# Reading a binding site one change at a time: an antibody against a HicA toxin

The target is a HicA family toxin from a type II toxin-antitoxin system, found in the PVC group of bacteria. HicA toxins are small proteins that cut RNA until a partner antitoxin restrains them. The sequence used here may be a single domain of the full protein.

Target: MVRRQAIFQTSLSRQREQKRPSTKGRQVLAALLRIGWTIKRQVGSHQLLEKAGWSDFVFAFHDREEIGPKMLSRIAKKTGLRPEDL

The binder is an antibody Fv, one heavy-chain and one light-chain variable domain, and residues are numbered sequentially along each chain.

Starting antibody: VH: QVQLVQSGAEVKKPGSSVKVSCKASGGNLDNSLISWVRQAPGQGLEWMGGIIFQLGRTNYAQKFQGRVTITADESTSTAYMELSSLRSEDTAVYYCARLDFAQPDPSGSFITGLDIWGQGTTVTVSS VL: QSALTQPASVSASPGQSITISCTGTSSDVGNLKYVSWYQQHPGKAPKLLIFDVSKRPSGVSHRFSGSKSGNTASLTISGLQAEDEADYYCASFDSGDNIVFGTGTKVTVL

In silico complex, binder last:
């Protein structure tokens, strides 16, 4: 049986590769907002996001920036973002 | 009262590498950008790069791209800067400094500057 | 390389006011995003004086003020005192959100 702890990173990477070559910062930010994160503060391309029950999260990506699978996995661990939310 | 405490002075030979640490005490770096800034003797401040502590996401000044590596260890609240292929012109004081995205000024403004600096680490590169 | 350009030195007598300019010399820094100013005494780490062009952190004297017009930011020190003798640096974010420091200004109190 495949280990559950690796499933999210692998699934997120495959979803990105199958639908699009990469995921842009504005798309990831929009997904975070849809799953209940809100912008607490913003400086340029850097946003401090908040959500009840979660520690604050610094989203530091430009809108057009391509975000790769390793970084998406790290974002997911900090925010609860799932592949299906993108 | 977060303080940034850096590792001690280093004397290095040309061609070697140096790794400087920067540890937070009295708080954490969860919502921080940690920048590395150097200052050669009699010279100005030079930004080398930075790291978004929580993400491990780095940016580097073009001058140092390929020679500098900045990392973070969340479990110890410590950032690191490693500079490789050292030359005599790399002789400088190396500072770490914090920008904290979560710490507003009492006026309600978001602080957009480097508000806490380490004490500096002198690196001397000589034959 | 493109930098934020400052005068090399400025001097004045105690009680006078001085202004230090900081000019963006390229399109990457010419917008002067979130200008900050730092004071550095010899042998010491820099200290944040001004952030976001004109705002003072707690504990910084009202004698320090900042402004911006076009591609030039300015730090004004009013009522100059002996302890103001130091090096001063501006900084800004460039178009890639990297930090760029100005060339530095030595202030001498006569």
């Amino acid at each position: 049986m495949v280990r559950r702890q690796a499933i999210f990173q692998t699934s997120l990477s495959r979803q990105r590769e199958q639908k699009r070559p990469s995921t842009k910062g504005r798309q990831v930010l929009a997904a975070l907002l849809r799953i209940g994160w809100t912008i607490k503060r913003q400086v340029g391309s850097h946003q401090l996001l908040e959500k009840a029950g979660w520690s604050d999260f610094v989203f530091a990506f430009h809108d057009r920036e391509e975000i790769g699978p390793k970084m998406l996995s790290r974002i997911a661990k900090k925010t609860g973002l799932r592949p299906e939310d993108l | 009262q977060v303080q940034l405490v850096q590792s001690g002075a280093e004397v290095k030979k040309p061609g070697s590498s140096v790794k400087v640490s920067c540890k937070a005490s009295g708080g954490n770096l969860d919502n921080s950008l940690i920048s590395w800034v150097r200052q050669a003797p009699g010279q100005g401040l030079e930004w080398m790069g930075g790291i978004i502590f929580q993400l491990g996401r780095t940016n580097y000044a073009q001058k140092f791209q390929g020679r500098v590596t900045i990392t973070a260890d969340e479990s110890t609240s410590t950032a690191y800067m490693e500079l490789s292929s050292l030359r005599s012109e790399d002789t400088a004081v190396y500072y770490c400094a914090r920008l904290d995205f979560a710490q507003p000024d009492p006026s309600g403004s978001f602080i957009t500057g480097l508000d806490i600096w380490g004490q500096g680490t002198t690196v001397t590169v000589s034959s | 390389q493109s930098a934020l350009t400052q005068p090399a030195s400025v001097s004045a007598s105690p009680g006078q006011s001085i202004t230090i300019s900081c000019t963006g010399t390229s399109s990457d820094v010419g917008n002067l995003k979130y200008v900050s100013w730092y004071q550095q005494h010899p042998g010491k780490a820099p200290k944040l004086l001004i952030f976001d062009v004109s705002k003072r952190p707690s504990g910084v004297s009202h004698r320090f003020s900042g402004s911006k017009s076009g591609n030039t930011a300015s730090l004004t020190i009013s009522g100059l005192q002996a302890e103001d003798e130091a090096d001063y640096y501006c900084a800004s974010f460039d178009s890639g959100d990297n930090i760029v420091f100005g060339t530095g200004t030595k202030v001498t109190v006569l």

The site has a greasy centre and charged edges. Target strands supply V43, H46, L48, F57 and V58, and nearby loops add A60 and F61. Around them sit R41, D56 and E65, with M71, R74 and K78 on helices. In the starting model, heavy-chain CDR-H2 covers much of this surface, CDR-H3 reaches the strands, and the light chain borders V43 and H46.

Every structure and every binding effect described here was computed, not measured in a laboratory. Each mutant is compared with the current lead, the best design so far.

1. Heavy-chain G56 sits in CDR-H2 and only grazes target R74. The change G56E puts an acid beside that arginine. For binding to the target, is the G56E mutant an upgrade or a downgrade? Neither; a sideways move, by prediction, and the starting design remains the current lead. E56 does form a salt bridge with R74, but Q54 next door loses its packing on K78. Perhaps the new pair adds little because R74 already has an acidic partner in heavy-chain E74.

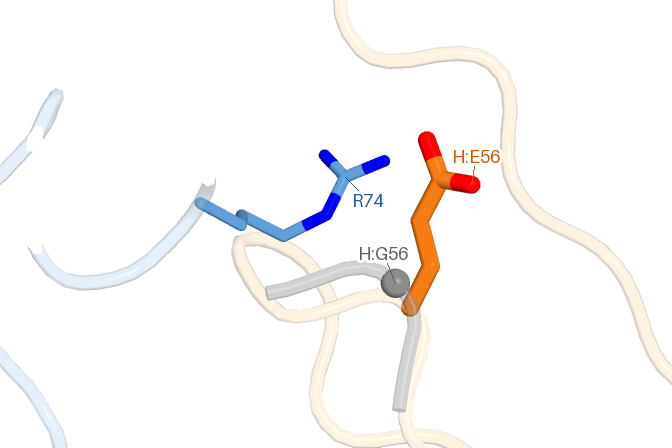
Heavy-chain G56E beside target R74, with the old side chain in gray, the new one in orange and the target in blue. Dashes in these pictures mark polar contacts in a single prediction; the text counts only contacts that most of the models share.

2. Heavy-chain L55, also in CDR-H2, nestles against target F57, F61 and M71, while its backbone hydrogen-bonds to R74. The change is L55K. How would you describe its impact on binding? Negative, most likely, and by a large predicted margin, so L55 stays. The model finds no reliable placement for K55, so there are no new contacts to read. A likely reason is that a charged lysine suits this oily pocket poorly.

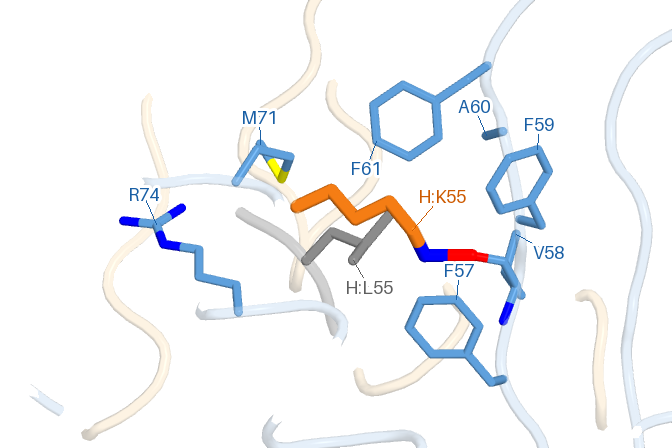
Heavy-chain L55K, with target F57, V58, F59, A60, F61, M71 and R74.

3. Two changes come together: A102G in heavy-chain CDR-H3, where A102 brushes target R41 and L48, and F93Q in light-chain CDR-L3, where F93 packs on V43. Does A102G/F93Q help or hurt? Helps, according to the prediction, and both changes carry forward into a new current lead. The contacts don't explain why. G102 only skims L48, Q93 has no lasting contact, and R57 gives up its packing on A60. The one gain is a hydrogen bond from the backbone of heavy-chain F101 to R41. The pair can't be separated here.

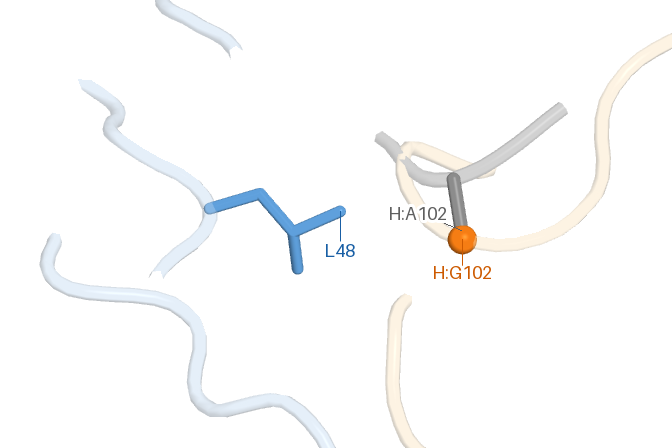
Heavy-chain A102G near target L48.

4. Heavy-chain L99, in CDR-H3, has no lasting contact with the target. The change L99F swaps it for a larger, aromatic side chain. Predict the outcome for complex formation. It is predicted to be favoured, and F99 joins the current lead. F99 now packs on target V43, and light-chain S95 gains hydrogen bonds to S45 and packing on H46. The likely reason is size: phenylalanine can cover a hydrophobic patch that leucine leaves open.

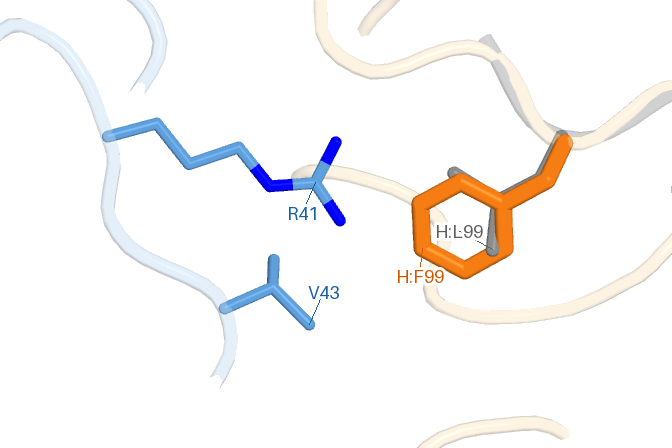
Heavy-chain L99F, with target R41 and V43.

5. G56E returns, now in the improved background, where heavy-chain G56 still only grazes target R74. Would this change impair recognition of the target? Not true; recognition is predicted to stay steady, and G56 is kept. E56 again packs on R74 and forms a salt bridge with it, this time with no contact lost elsewhere. The result fits the idea that R74 is already well served by E74.

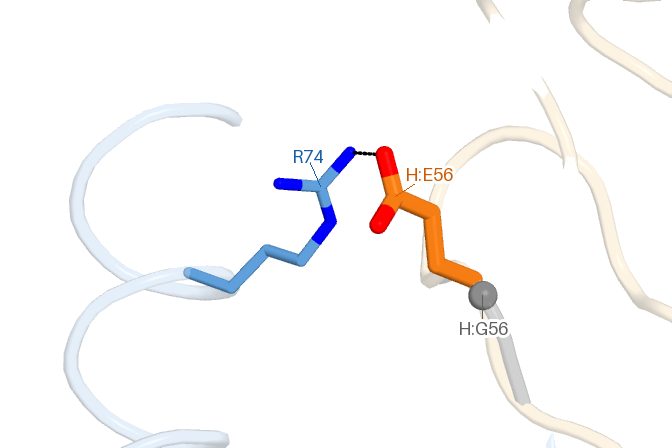
Heavy-chain G56E in the updated background, with target R74.

6. Light-chain Y34, in CDR-L1, packs on target V43, and its side chain hydrogen-bonds to the backbone of G44. The change Y34L keeps some grease but drops the hydroxyl. For binding to the target, is this mutant an upgrade or a downgrade? Neither, by prediction, so Y34 stays in the current lead. L34 just skims V43 and the hydrogen bond is gone, while heavy-chain Q54 picks up packing on V58. The tyrosine's contacts may matter less than they appear to.

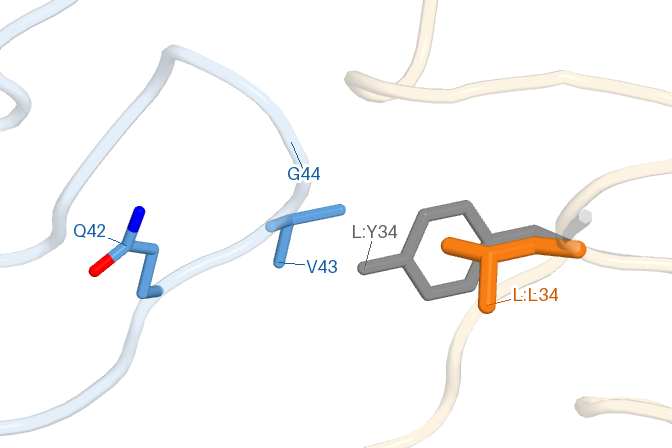
Light-chain Y34L, with target Q42, V43 and G44.

7. Heavy-chain I52, in CDR-H2, packs on target V58 and A60, and light-chain Y34 holds V43 and the G44 backbone as before. The changes are I52P and Y34W. How would you describe the impact of I52P/Y34W on binding? Negative, most likely, with a large predicted loss, and neither change is kept. P52 keeps A60 but loses V58, W34 only skims V43, and Q54 drops its hydrogen bonds to the backbones of D56 and V58. Proline's rigidity may disturb the loop, though the pair leaves the blame unassigned.

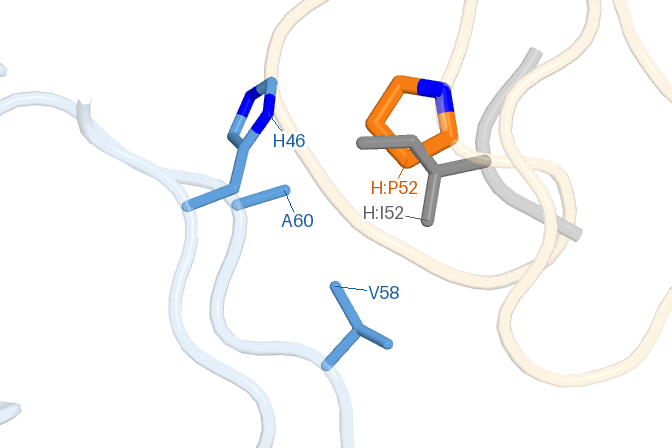
Heavy-chain I52P, with target H46, V58 and A60.

8. Heavy-chain R57, in CDR-H2, hydrogen-bonds to the backbone of target A60, packs on F61 and forms a salt bridge with E65. Heavy-chain I34, in CDR-H1, has no lasting contact with the target. Does I34V/R57K help or hurt? Helps, by prediction, and both changes enter the current lead. K57 reproduces all three of R57's interactions, as its matching positive charge would allow, and V34 still makes no lasting contact. Q54 gains packing on V58, but the contacts don't really account for the improvement, nor say which change brings it.

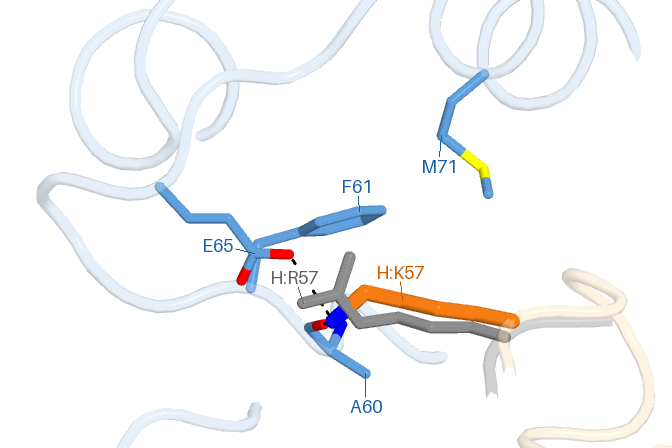
Heavy-chain R57K, with target A60, F61, E65 and M71.

9. Heavy-chain Q103 and P104 lie in CDR-H3 without lasting contact with the target. The changes Q103K and P104K add two positive charges. Predict the outcome of Q103K/P104K for complex formation. It is predicted to be unaffected, and the current lead stands. Neither lysine makes a lasting contact, although F99 now packs on target R41 and T112 hydrogen-bonds to it. The simplest reading is that these side chains sit too far from the target to matter much.

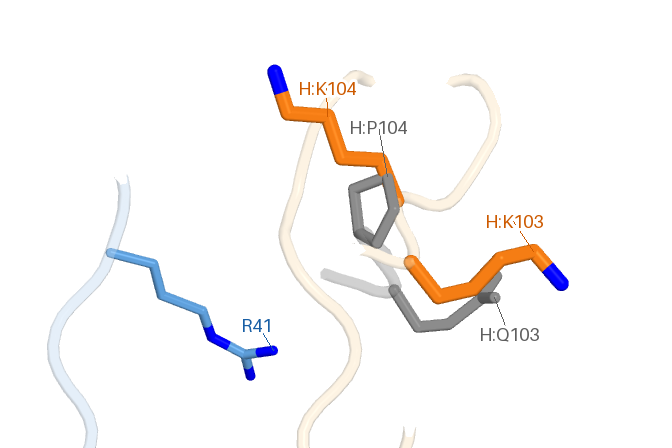
Heavy-chain Q103K and P104K, with target R41.

10. With K57 now in place, heavy-chain G56 still does no more than graze target R74. Is it true that G56E would impair recognition? Not true; recognition is predicted to hold steady, and the glycine remains. E56 forms its salt bridge with R74 once more, and L55 adds packing on A60. As before, a second acid near R74 may be largely redundant.

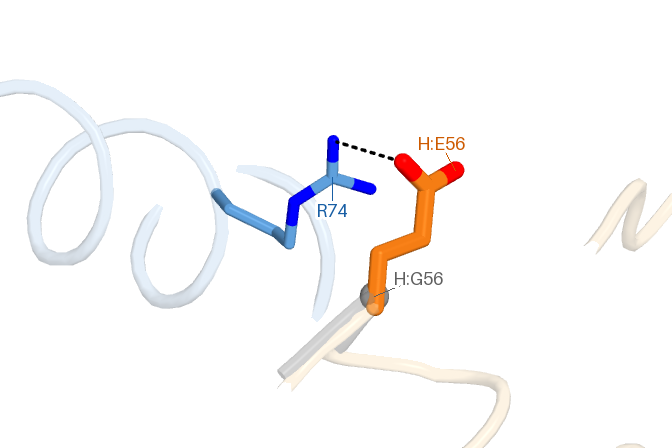
Heavy-chain G56E alongside K57, with target R74.

11. Next, G56E is joined by I52V, a trim of the heavy-chain isoleucine that packs on target V58 and A60. For binding, is the I52V/G56E mutant an upgrade or a downgrade? Neither; a predicted sideways move, so I52 and G56 both stay. V52 keeps both of isoleucine's contacts, E56 bridges to R74, and L55 packs on A60. Valine is probably close enough in shape and greasiness to stand in for isoleucine.

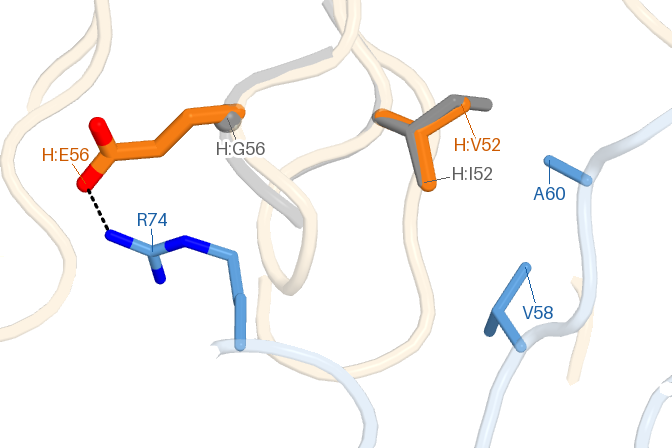
Heavy-chain I52V and G56E, with target V58, A60 and R74.

12. Heavy-chain K57 binds the backbone of target A60, F61 and E65, while heavy-chain F101, in CDR-H3, packs on H46, L48 and V58. The changes are K57A and F101P. How would you describe the impact of K57A/F101P on binding? Negative, most likely, and the predicted drop is large; both original residues are kept. A57 still packs on F61 and touches M71, but its salt bridge and hydrogen bond are gone, and P101 holds only V58. Losing both a charge and an aromatic ring probably hurts, though their shares are unknown.

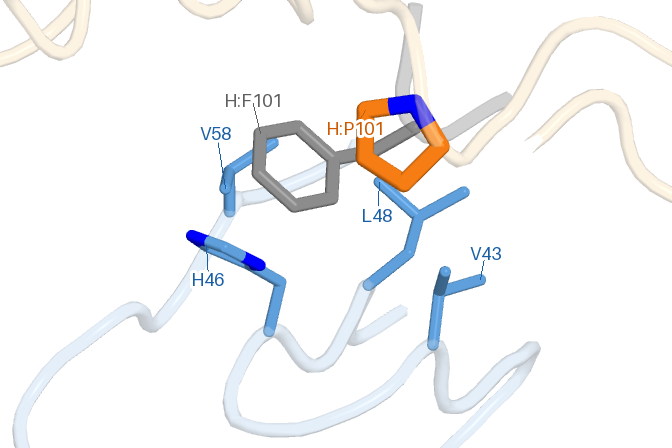
Heavy-chain F101P, with target V43, H46, L48 and V58.

13. G56E now comes with P57L in light-chain CDR-L2. P57 has no lasting contact with the target, and heavy-chain G56 only grazes R74. Does G56E/P57L help or hurt? Neither, by prediction, and the current lead is unchanged. E56 makes its usual salt bridge with R74, while L57 stays out of contact. Heavy-chain L55 and F99 add packing on A60 and R41, yet these extras bring no predicted benefit.

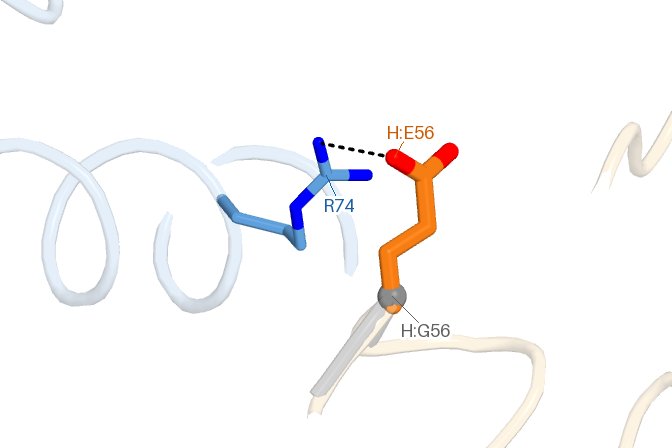
Heavy-chain G56E, from the mutant that also carries light-chain P57L, with target R74.

14. Heavy-chain I52 packs on target V58 and A60, and G102, in CDR-H3, brushes R41 and L48. The changes are I52V and G102D. Predict the outcome of I52V/G102D for complex formation. It is predicted to be unaffected, so neither change is adopted. V52 again keeps both contacts. D102 packs on L48 and gains a salt bridge with K40, but it also sits near D56, which carries the same negative charge. That attraction and repulsion may roughly cancel.

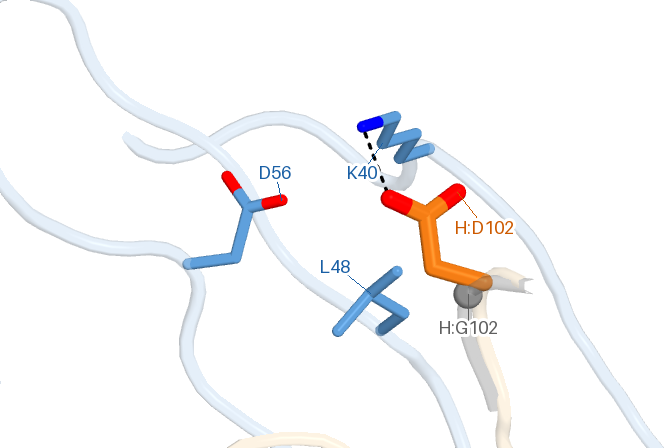
Heavy-chain G102D, with target K40, L48 and D56.

15. Heavy-chain S109 is a CDR-H3 residue with no lasting contact with the target. The change S109N makes it larger but keeps it polar. Would it impair recognition of the target? Not true; recognition is predicted to stay steady, and S109 remains. N109 makes no lasting contact either, which probably explains the indifference.

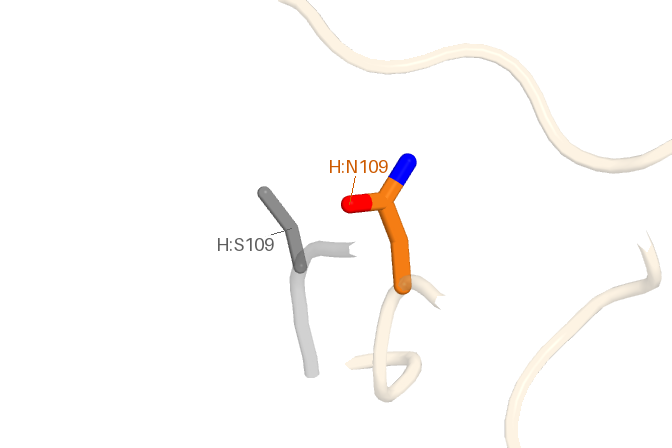
Heavy-chain S109N, with no target residue close enough to be drawn.

16. Heavy-chain F99 packs on target V43, while light-chain S95, in CDR-L3, has no lasting contact in the current lead. The changes are F99A and S95H. For binding to the target, is the F99A/S95H mutant an upgrade or a downgrade? A downgrade, by prediction, and plainly so; F99 and S95 stay. A99 is too small to keep the contact with V43, and H95 merely skims H62. The lost aromatic packing is the likelier cause, but the pairing leaves room for doubt.

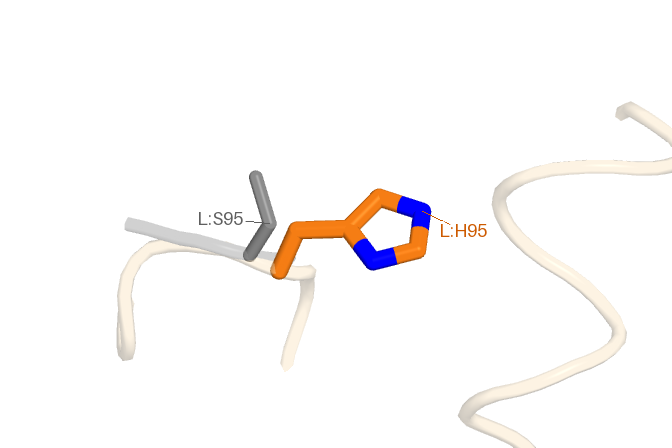
Light-chain S95H, with no target residue close enough to be drawn.

17. Heavy-chain G102 brushes target R41 and L48. The change G102A restores the starting residue at this position, leaving light-chain Q93 in place. How would you describe its impact on binding? Negligible, most likely, and G102 is kept. A102 brushes the same two residues, so one extra methyl group seems to matter little here. That hints that F93Q did much of the work when the two changes arrived together, although the background has since changed.

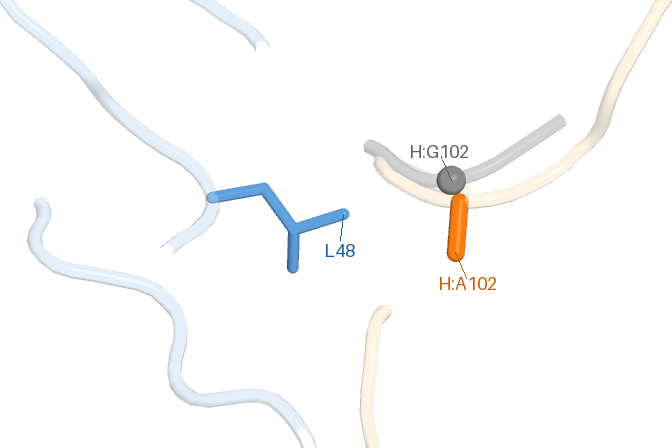
Heavy-chain G102A, with target L48.

The current lead is now the overall best, predicted to bind far better than the starting design. It carries heavy-chain I34V, R57K, L99F and A102G, and light-chain F93Q.

Final antibody: VH: QVQLVQSGAEVKKPGSSVKVSCKASGGNLDNSLVSWVRQAPGQGLEWMGGIIFQLGKTNYAQKFQGRVTITADESTSTAYMELSSLRSEDTAVYYCARFDFGQPDPSGSFITGLDIWGQGTTVTVSS VL: QSALTQPASVSASPGQSITISCTGTSSDVGNLKYVSWYQQHPGKAPKLLIFDVSKRPSGVSHRFSGSKSGNTASLTISGLQAEDEADYYCASQDSGDNIVFGTGTKVTVL

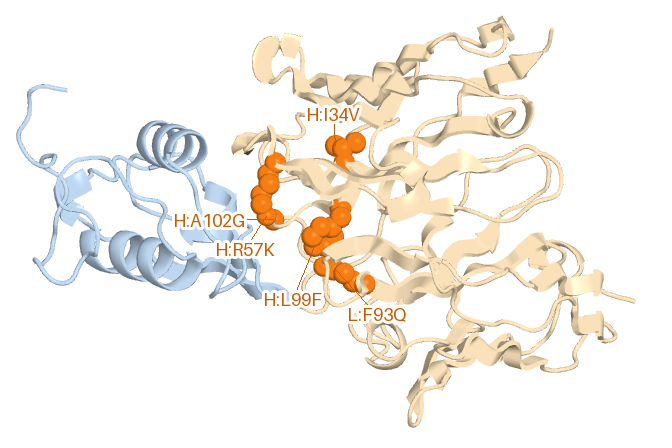
The whole final complex, with the target in pale blue, the binder in pale orange and the side chains that differ from the start as orange spheres.

What does this target want from a binder? The predictions favor a greasy core with a few well-placed charges. Heavy-chain position 55 calls for a hydrophobic side chain such as leucine among F57, F61 and M71, and lysine there is the clearest thing to avoid. Position 52 accepts isoleucine or valine against V58 and A60; proline is suspect, though it was tried only alongside another change.

In CDR-H3, an aromatic at position 99 is favored for covering V43. Phenylalanine at 101 looks worth keeping against H46, L48 and V58, but its loss was modelled only together with that of K57. Position 57 suits a positive side chain, lysine or arginine, facing E65.

Other positions are more forgiving. Glutamate at heavy-chain 56 repeatedly gains a salt bridge with R74 without any predicted benefit, a reminder that a new contact is not always a better binder. Position 102 tolerates glycine or alanine, and light-chain 34 tolerates leucine in place of tyrosine. Heavy-chain 103, 104 and 109, which lie away from the target, offer little to gain from the changes tried.